Q: The target is bacterial large ribosomal subunit protein bL27: MAHTKSGAKAKQKTTRPGKRLGIKRGQGQGVIPGNIIVRQRGSQFHPGQGVKMGKDYTIFAVTSGTVNFLKRRGKKLVEVVS

The starting design is an 84-residue minibinder: GRRAKVERFIELAERGDDPRLSKAEFEAIVRESLALVRELRPFFRRALAEAGIKVDDSEKDLLAYAHIELQNPDFKRKLLAAAQ

Backbone model:
Amino acid sequence: MAHTKSGAKAKQKTTRPGKRLGIKRGQGQGVIPGNIIVRQRGSQFHPGQGVKMGKDYTIFAVTSGTVNFLKRRGKKLVEVVS
Amino acid sequence: GRRAKVERFIELAERGDDPRLSKAEFEAIVRESLALVRELRPFFRRALAEAGIKVDDSEKDLLAYAHIELQNPDFKRKLLAAAQ
Repeated sequence: MAHTKSGAKAKQKTTRPGKRLGIKRGQGQGVIPGNIIVRQRGSQFHPGQGVKMGKDYTIFAVTSGTVNFLKRRGKKLVEVVS
Repeated sequence: GRRAKVERFIELAERGDDPRLSKAEFEAIVRESLALVRELRPFFRRALAEAGIKVDDSEKDLLAYAHIELQNPDFKRKLLAAAQ
């Protein structure tokens, strides 16, 4: 069997108790800086305009606006549109 | 004093977490919250640094990271204690 690089095993080392995973703000919902939009275990969603992703892969707003989910080049993106 | 302004900042953050607010209400919260961050910039920078969060002097980043960290009760308690 071909041996894959073992990097995938390391990505599961951070467990975040106390907060449920999932989309916290849906399409078209309003946000302000610091509102959490997605809690995720890995990069299912990627940050676009107006958002940032933390070390725990949480995507949160850094500007005010409306949440927009979109696809680009096969990636799921989250952005905040003013 | 500083404590009252920190209490106001926390109140605004908690109100801003309500997804039912109108766009105008969100904008008003951001405007006042940014003013508080601007006034207390070194204080918020220090509080975030003590939580292990290095933020440049960008007031928008200070606001965003302070708001997200307020969801941690330990940070909220330490912020209020530091404000005396």

How does it sit on the target?

A: Every structure and binding effect here is computed, not measured. The binder's third helix supplies most of the interface: Leu63, Ala64, Tyr65, Ile68 and Gln71 cover a hydrophobic surface formed by target Pro33, Ile36, Phe60 and Val62. Binder His67 hydrogen-bonds to the backbone of target Pro33, and binder Asp61 forms a salt bridge with target Lys52.

From the second helix, Phe26 and Val30 rest against target Ile32. From the first, Asp17 holds target Arg25 through a salt bridge and a backbone hydrogen bond. This design is our initial reference, meaning the best so far, on which each substitution is made.

Q: True or false: Ile68Gly would boost the binder's affinity for the target.

A: False; predicted affinity drops sharply. Ile68 lies against target Ile36 and Phe60, and with glycine no reliable pose emerges. Removing the side chain probably uncovers that hydrophobic patch, and glycine may also loosen the helix.

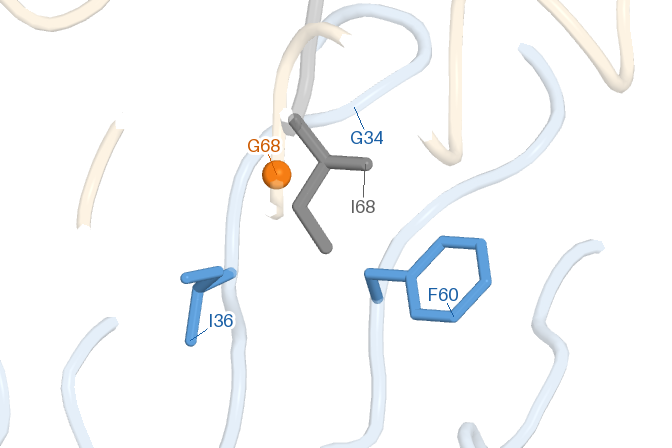
Ile68Gly near target Gly34, Ile36 and Phe60, with the old side chain in gray, the new residue in orange and target residues in blue. Throughout, dashed lines are the polar contacts of just the one model drawn; a bond that most other predictions lack is treated as absent in the text.

Q: How would you describe the impact of Pro19Gly with Ala24Glu?

A: Strongly negative, most likely. Binder Pro19, in a loop, grazes target Arg25 and Gln29, while second-helix Ala24 has no lasting contact. The variant cannot be placed with confidence. A floppier loop is one possible cause, but the substitutions cannot be judged separately.

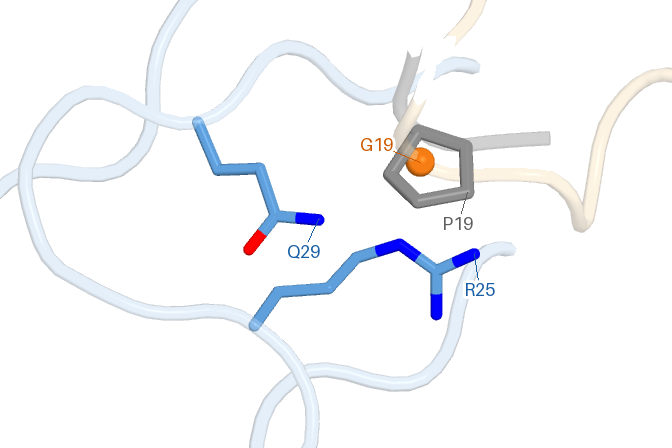
Pro19Gly beside target Arg25 and Gln29.

Q: Does Asp61Glu undermine what the reference already does well?

A: No, it is predicted to build on it. Both residues form the salt bridge with target Lys52, so the contacts alone do not explain the gain. Glutamate's extra methylene may let the charges meet more comfortably. This design becomes the reference.

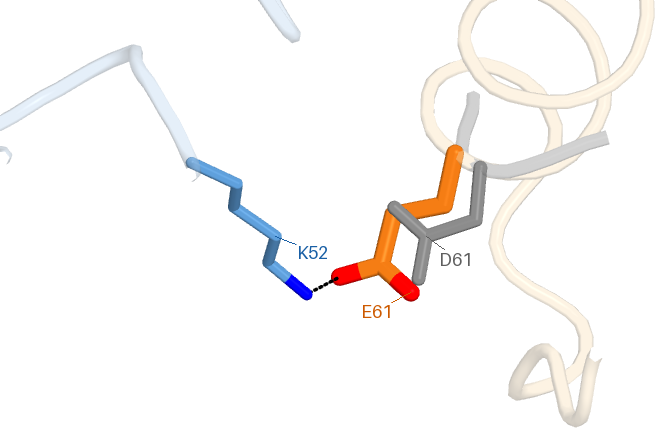
Asp61Glu beside target Lys52.

Q: Relative to the reference, would Gly16Ala with Pro19Gly be expected to raise or lower binding?

A: Lower it greatly, most likely. Binder Gly16, at the end of the first helix, makes a backbone hydrogen bond to target Asn35, and binder Pro19 brushes target Arg25. Afterward, no clear binding arrangement remains. Both changes alter backbone preferences and could reshape this turn.

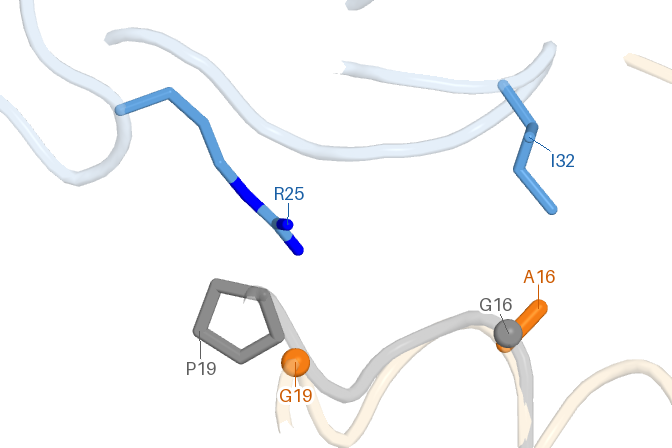
Gly16Ala and Pro19Gly laid onto the earlier pose, with target Arg25 and Ile32.

Q: Rate Pro19Tyr as positive, negative, or null for affinity.

A: Negative, most likely. Proline has only a glancing contact with target Arg25, yet tyrosine leaves the binder's placement uncertain. That suggests proline matters for the way its ring restrains the loop.

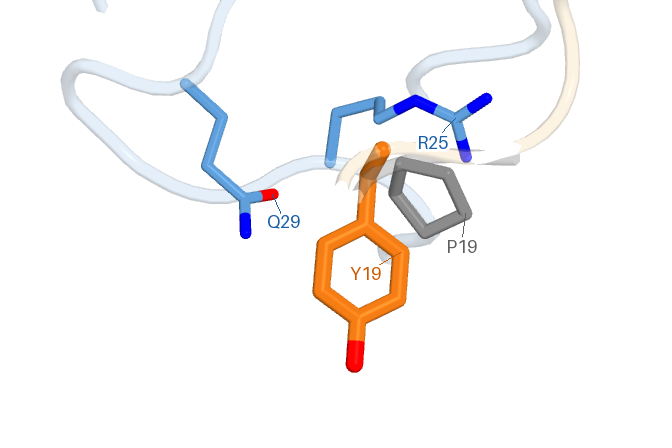
Pro19Tyr near target Arg25 and Gln29.

Q: Choose one label for Gln71Ser: beneficial, detrimental, or neutral.

A: Detrimental, by a wide predicted margin. In the reference, binder Gln71 only skims target Ile36 and Arg39, but the serine design has no dependable pose. Serine may be too short to reach them, though such light contacts hardly explain so large a loss.

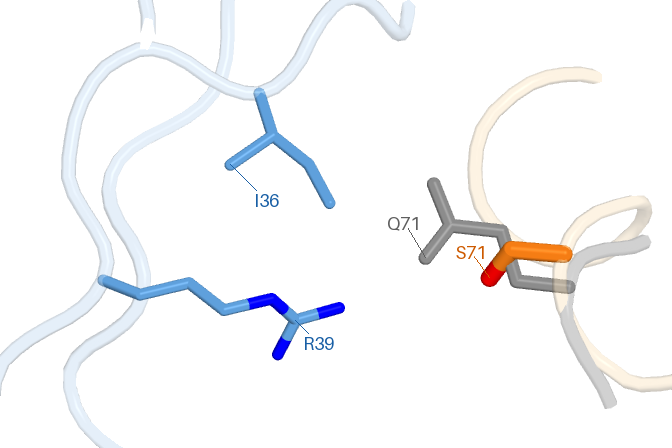
Gln71Ser near target Ile36 and Arg39.

Q: True or false: Pro19Gln would boost affinity.

A: False; computed affinity goes down. Where proline hardly meets the target, glutamine leans on target Arg25 and hydrogen-bonds to target Gln29 and the backbone of target Lys24. However, binder Phe26 loses contact with target Gly30. The added bonds apparently do not repay the loss of proline's restraint.

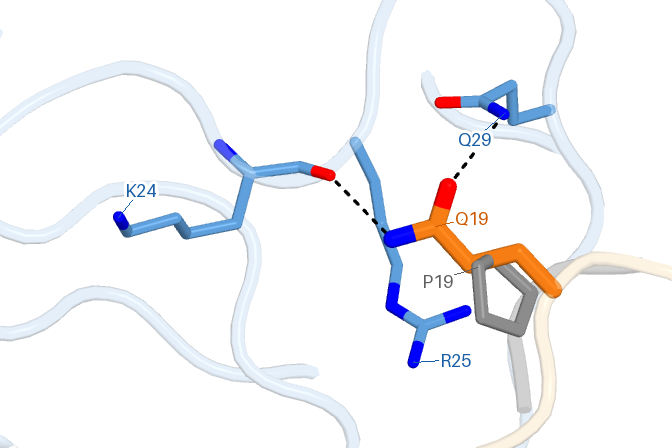
Pro19Gln with target Lys24, Arg25 and Gln29.

Q: How would you describe the impact of Val6Ile with Lys54Glu?

A: Very negative, most likely. Neither Val6 in the binder's first helix nor Lys54 in one of its loops steadily touches the target, yet the variant finds no convincing fit. The contacts do not explain this; altered folding or overall charge might.

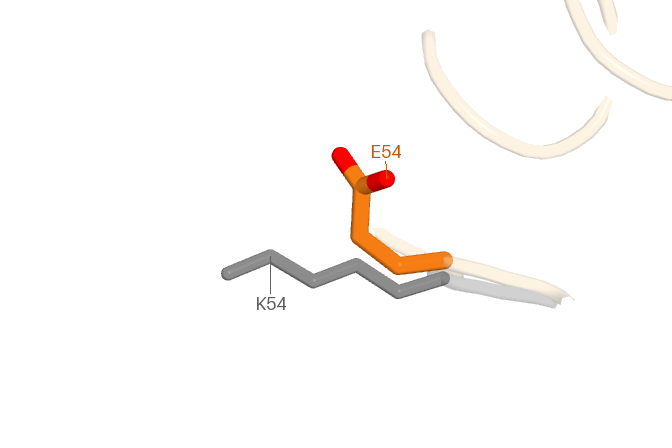
Lys54Glu laid onto the earlier pose, with no target residue close enough to draw.

Q: Does Asp17Asn with Gln71Asp undermine what the reference does well?

A: Yes, severely in the prediction, which yields no trustworthy pose. Asparagine lacks the charge that binder Asp17 offers target Arg25, while aspartate shortens binder position 71 and puts a charge near hydrophobic target Ile36. Either or both could be responsible.

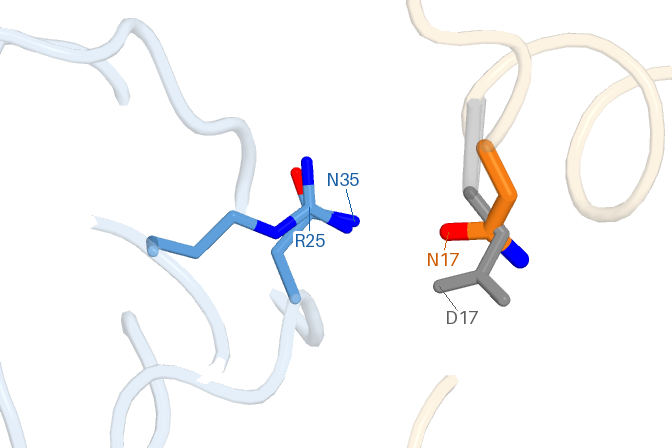
Asp17Asn laid onto the earlier pose, with target Arg25 and Asn35.

Q: Would Asp18Asn be expected to raise or lower binding?

A: Neither; it would likely leave binding about unchanged. This binder loop position just grazes target Arg25 with either side chain, so its charge seems to contribute little. The reference keeps Asp18.

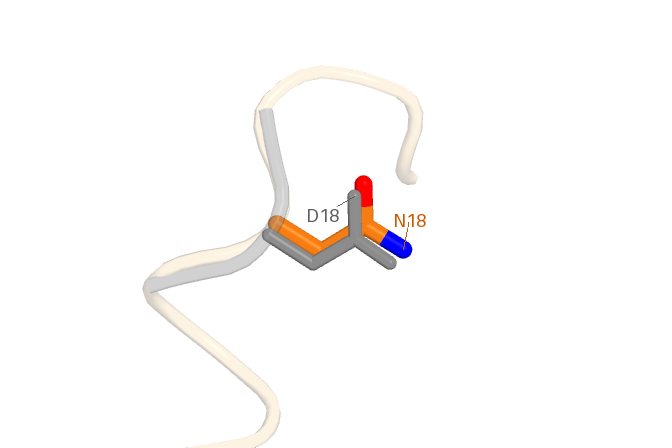
Asp18Asn, with no target residue near enough to be shown.

Q: Rate Phe26Trp with Glu61Val as positive, negative, or null.

A: Negative, most likely. Tryptophan meets target Gly30 and Ile32 just as phenylalanine does. Valine gives up the salt bridge to target Lys52, making only faint contact with it and target Val62. Binder Asp17 also loses its bridge to target Arg25. The missing charge pairs may matter, but neither substitution is tested alone.

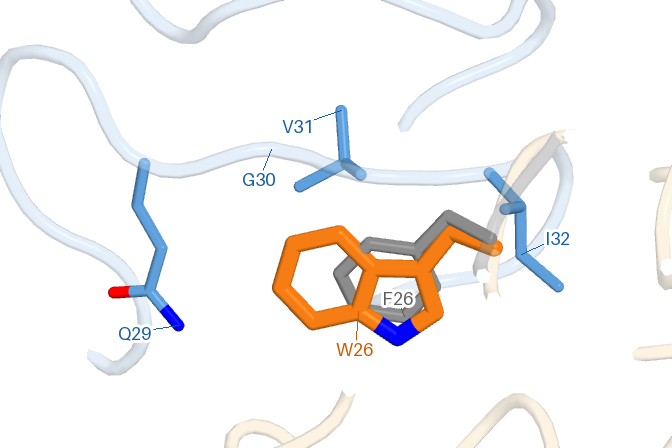
Phe26Trp with the old binder laid onto the new pose, beside target Gln29, Gly30, Val31 and Ile32.

Q: Choose one label for Ile68Phe: beneficial, detrimental, or neutral.

A: Beneficial, with a large predicted gain. Phenylalanine keeps isoleucine's contacts with target Ile36 and Phe60 and extends to target Gly34 and Thr58. Its broad, nonpolar ring probably fills this patch more completely. The new reference carries Glu61 and Phe68.

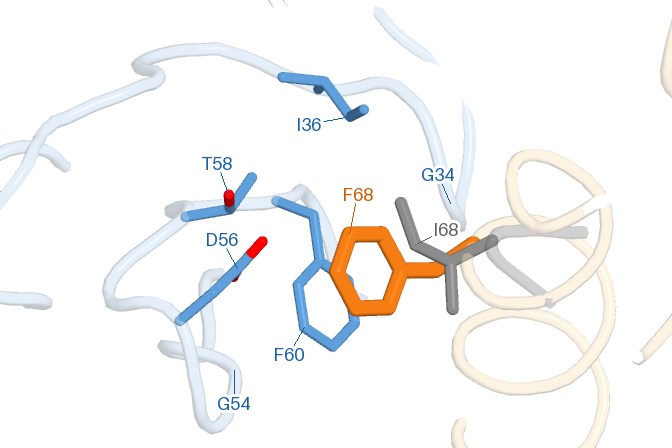
Ile68Phe among target Gly34, Ile36, Thr58 and Phe60.

Q: True or false: Gly16Gln would boost affinity.

A: False; modelled affinity falls steeply. Glycine's backbone bonds to target Asn35, whereas the glutamine design has no well-defined position on the target. This spot may lack room for a side chain, or need a backbone shape that glycine adopts most easily.

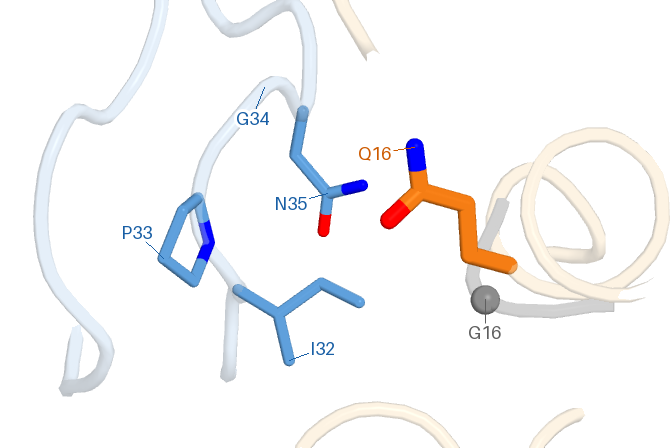
Gly16Gln near target Ile32, Pro33, Gly34 and Asn35.

Q: How would you describe the impact of Phe68His?

A: Negative, most likely. Histidine still reaches target Gly34, Ile36 and Phe60, but loses target Thr58. A smaller, more polar ring seems a poorer match for this largely hydrophobic surface.

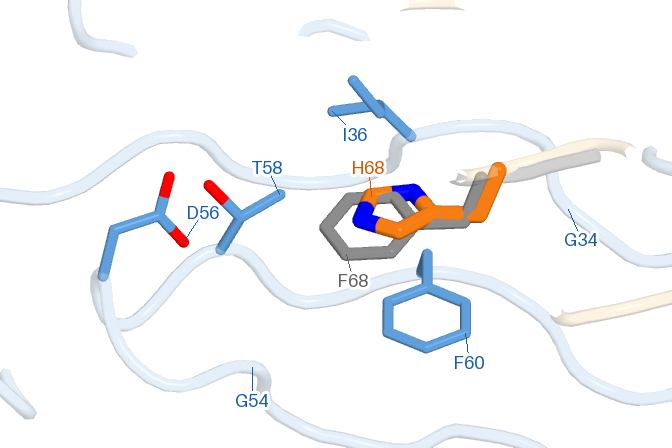
Phe68His among target Gly34, Ile36, Thr58 and Phe60.

Q: Does His67Phe with Phe68Gly undermine what the reference does well?

A: Yes, it is expected to undermine it badly, and no credible pose survives. Phenylalanine cannot replace histidine's side-chain hydrogen bond to the backbone of target Pro33, and glycine removes the ring covering target Ile36 and Phe60. Glycine at binder position 68 is already damaging in the starting design, so the cost of His67Phe itself is unknown.

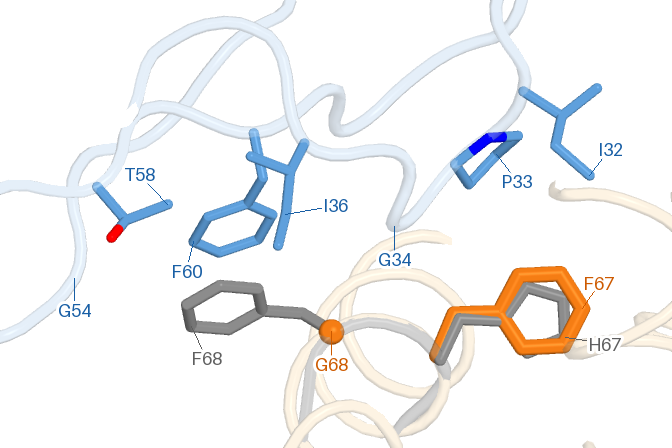
Phe68Gly and His67Phe laid onto the earlier pose, near target Pro33, Gly34, Ile36 and Phe60.

Q: Would Phe68Gln be expected to raise or lower binding?

A: Lower it, most likely. Like histidine, glutamine retains target Gly34, Ile36 and Phe60 but misses target Thr58. Binder Gln71 gains a backbone hydrogen bond to target Lys19, apparently too little to make up for the nonpolar ring.

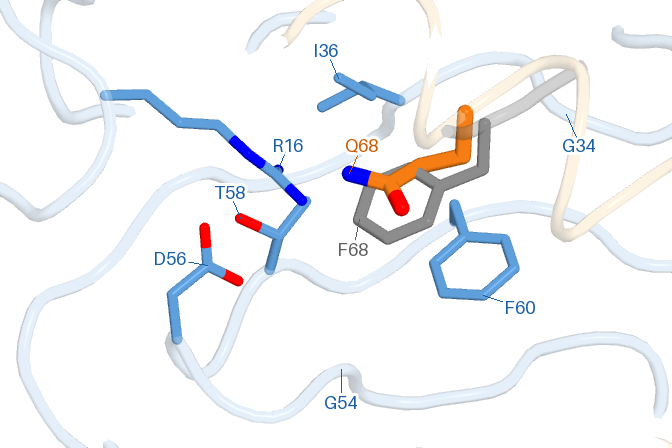
Phe68Gln with target Arg16, Gly34, Ile36, Thr58 and Phe60.

Q: Rate Lys60Glu with Gln71Arg as positive, negative, or null.

A: Positive, most likely. On the binder's third helix, Lys60 scarcely reaches target Val62, whereas glutamate settles against target Pro33 and Thr63 and hydrogen-bonds to the latter. Binder Arg71 keeps glutamine's contact with target Ile36 and adds a hydrogen bond to the backbone of target Gly34, despite the like charge of target Arg39 nearby.

Binder Asp17 gains a hydrogen bond to target Asn35, while its salt bridge to target Arg25 disappears, as does that between binder Glu61 and target Lys52. The new contacts seem to outweigh these costs, though neither substitution can take sole credit. Both enter the reference.

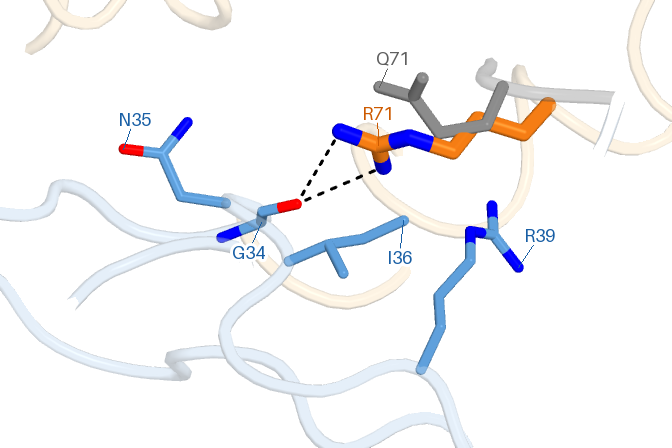
Gln71Arg beside target Gly34, Asn35, Ile36 and Arg39.

Q: Choose one label for Lys78Arg: beneficial, detrimental, or neutral.

A: Neutral, as predicted. This position on the binder's fourth helix stays positively charged and makes no persistent target contact either way. The reference keeps lysine.

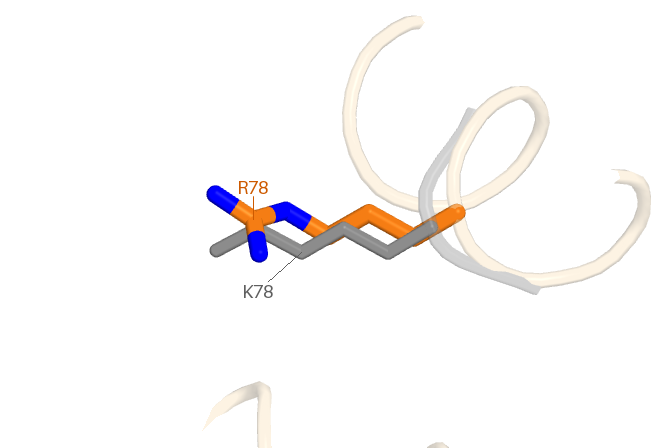
Lys78Arg, with no target residue within drawing range.

Q: True or false: Pro42Asp would boost affinity.

A: False; predicted affinity stays about level. Neither residue engages the target steadily from this part of the binder's second helix, which may be why so different a side chain is tolerated. The substitution is not kept.

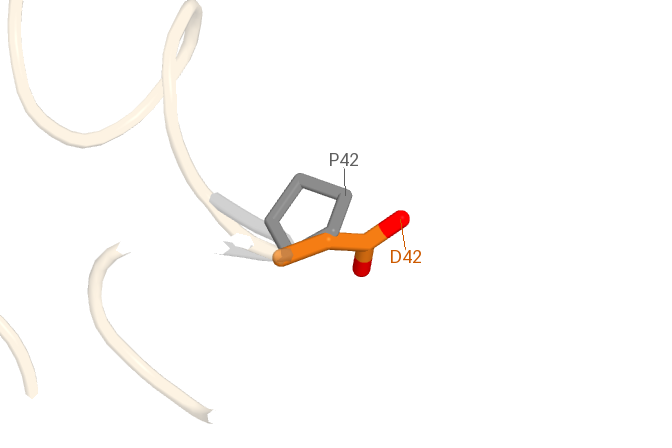
Pro42Asp, with no target residue close enough to appear.

Q: Which design is best overall?

A: The one combining Lys60Glu, Asp61Glu, Ile68Phe and Gln71Arg. It is predicted to bind far better than the start, with a confidently modelled interface.

Its sequence is: GRRAKVERFIELAERGDDPRLSKAEFEAIVRESLALVRELRPFFRRALAEAGIKVDDSEEELLAYAHFELRNPDFKRKLLAAAQ

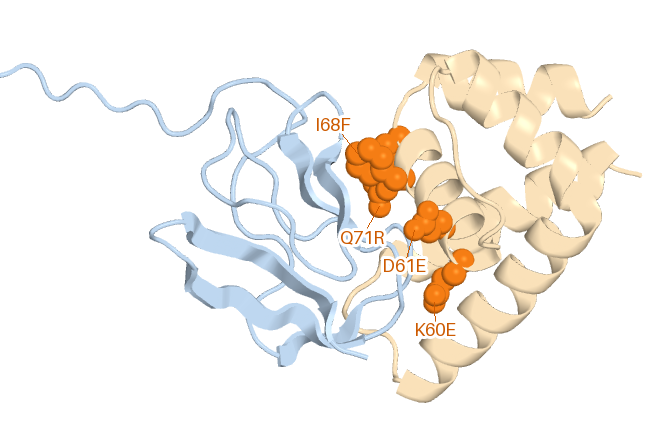
The final complex, with the target in pale blue, the binder in pale orange and side chains that differ from the start as orange spheres.

Q: What does this target want from a binder?

A: The predictions favor a helix covering its hydrophobic surface, above all with a large nonpolar ring at binder position 68 against target Ile36, Gly54, Thr58 and Phe60. Phenylalanine does better there than isoleucine, histidine, glutamine or glycine. Binder Leu63, Ala64 and Tyr65 extend that cover, and binder Phe26 and Val30 meet target Ile32.

Around this core, they favor polar side chains that reach hydrogen-bond partners: binder His67 and Arg71 to the target backbone, and binder Glu60 to target Thr63, with Glu60 and Arg71 supported only as a pair. Glutamate is preferred to aspartate at binder position 61, although its salt bridge is absent from the final model.

They also favor preserving the binder's turn, with Gly16 and Asp17 bonding to target Asn35 and Arg25 and Pro19 probably holding its shape. The changes to avoid are replacing that glycine or proline, shortening binder position 71, and making binder position 68 small or polar.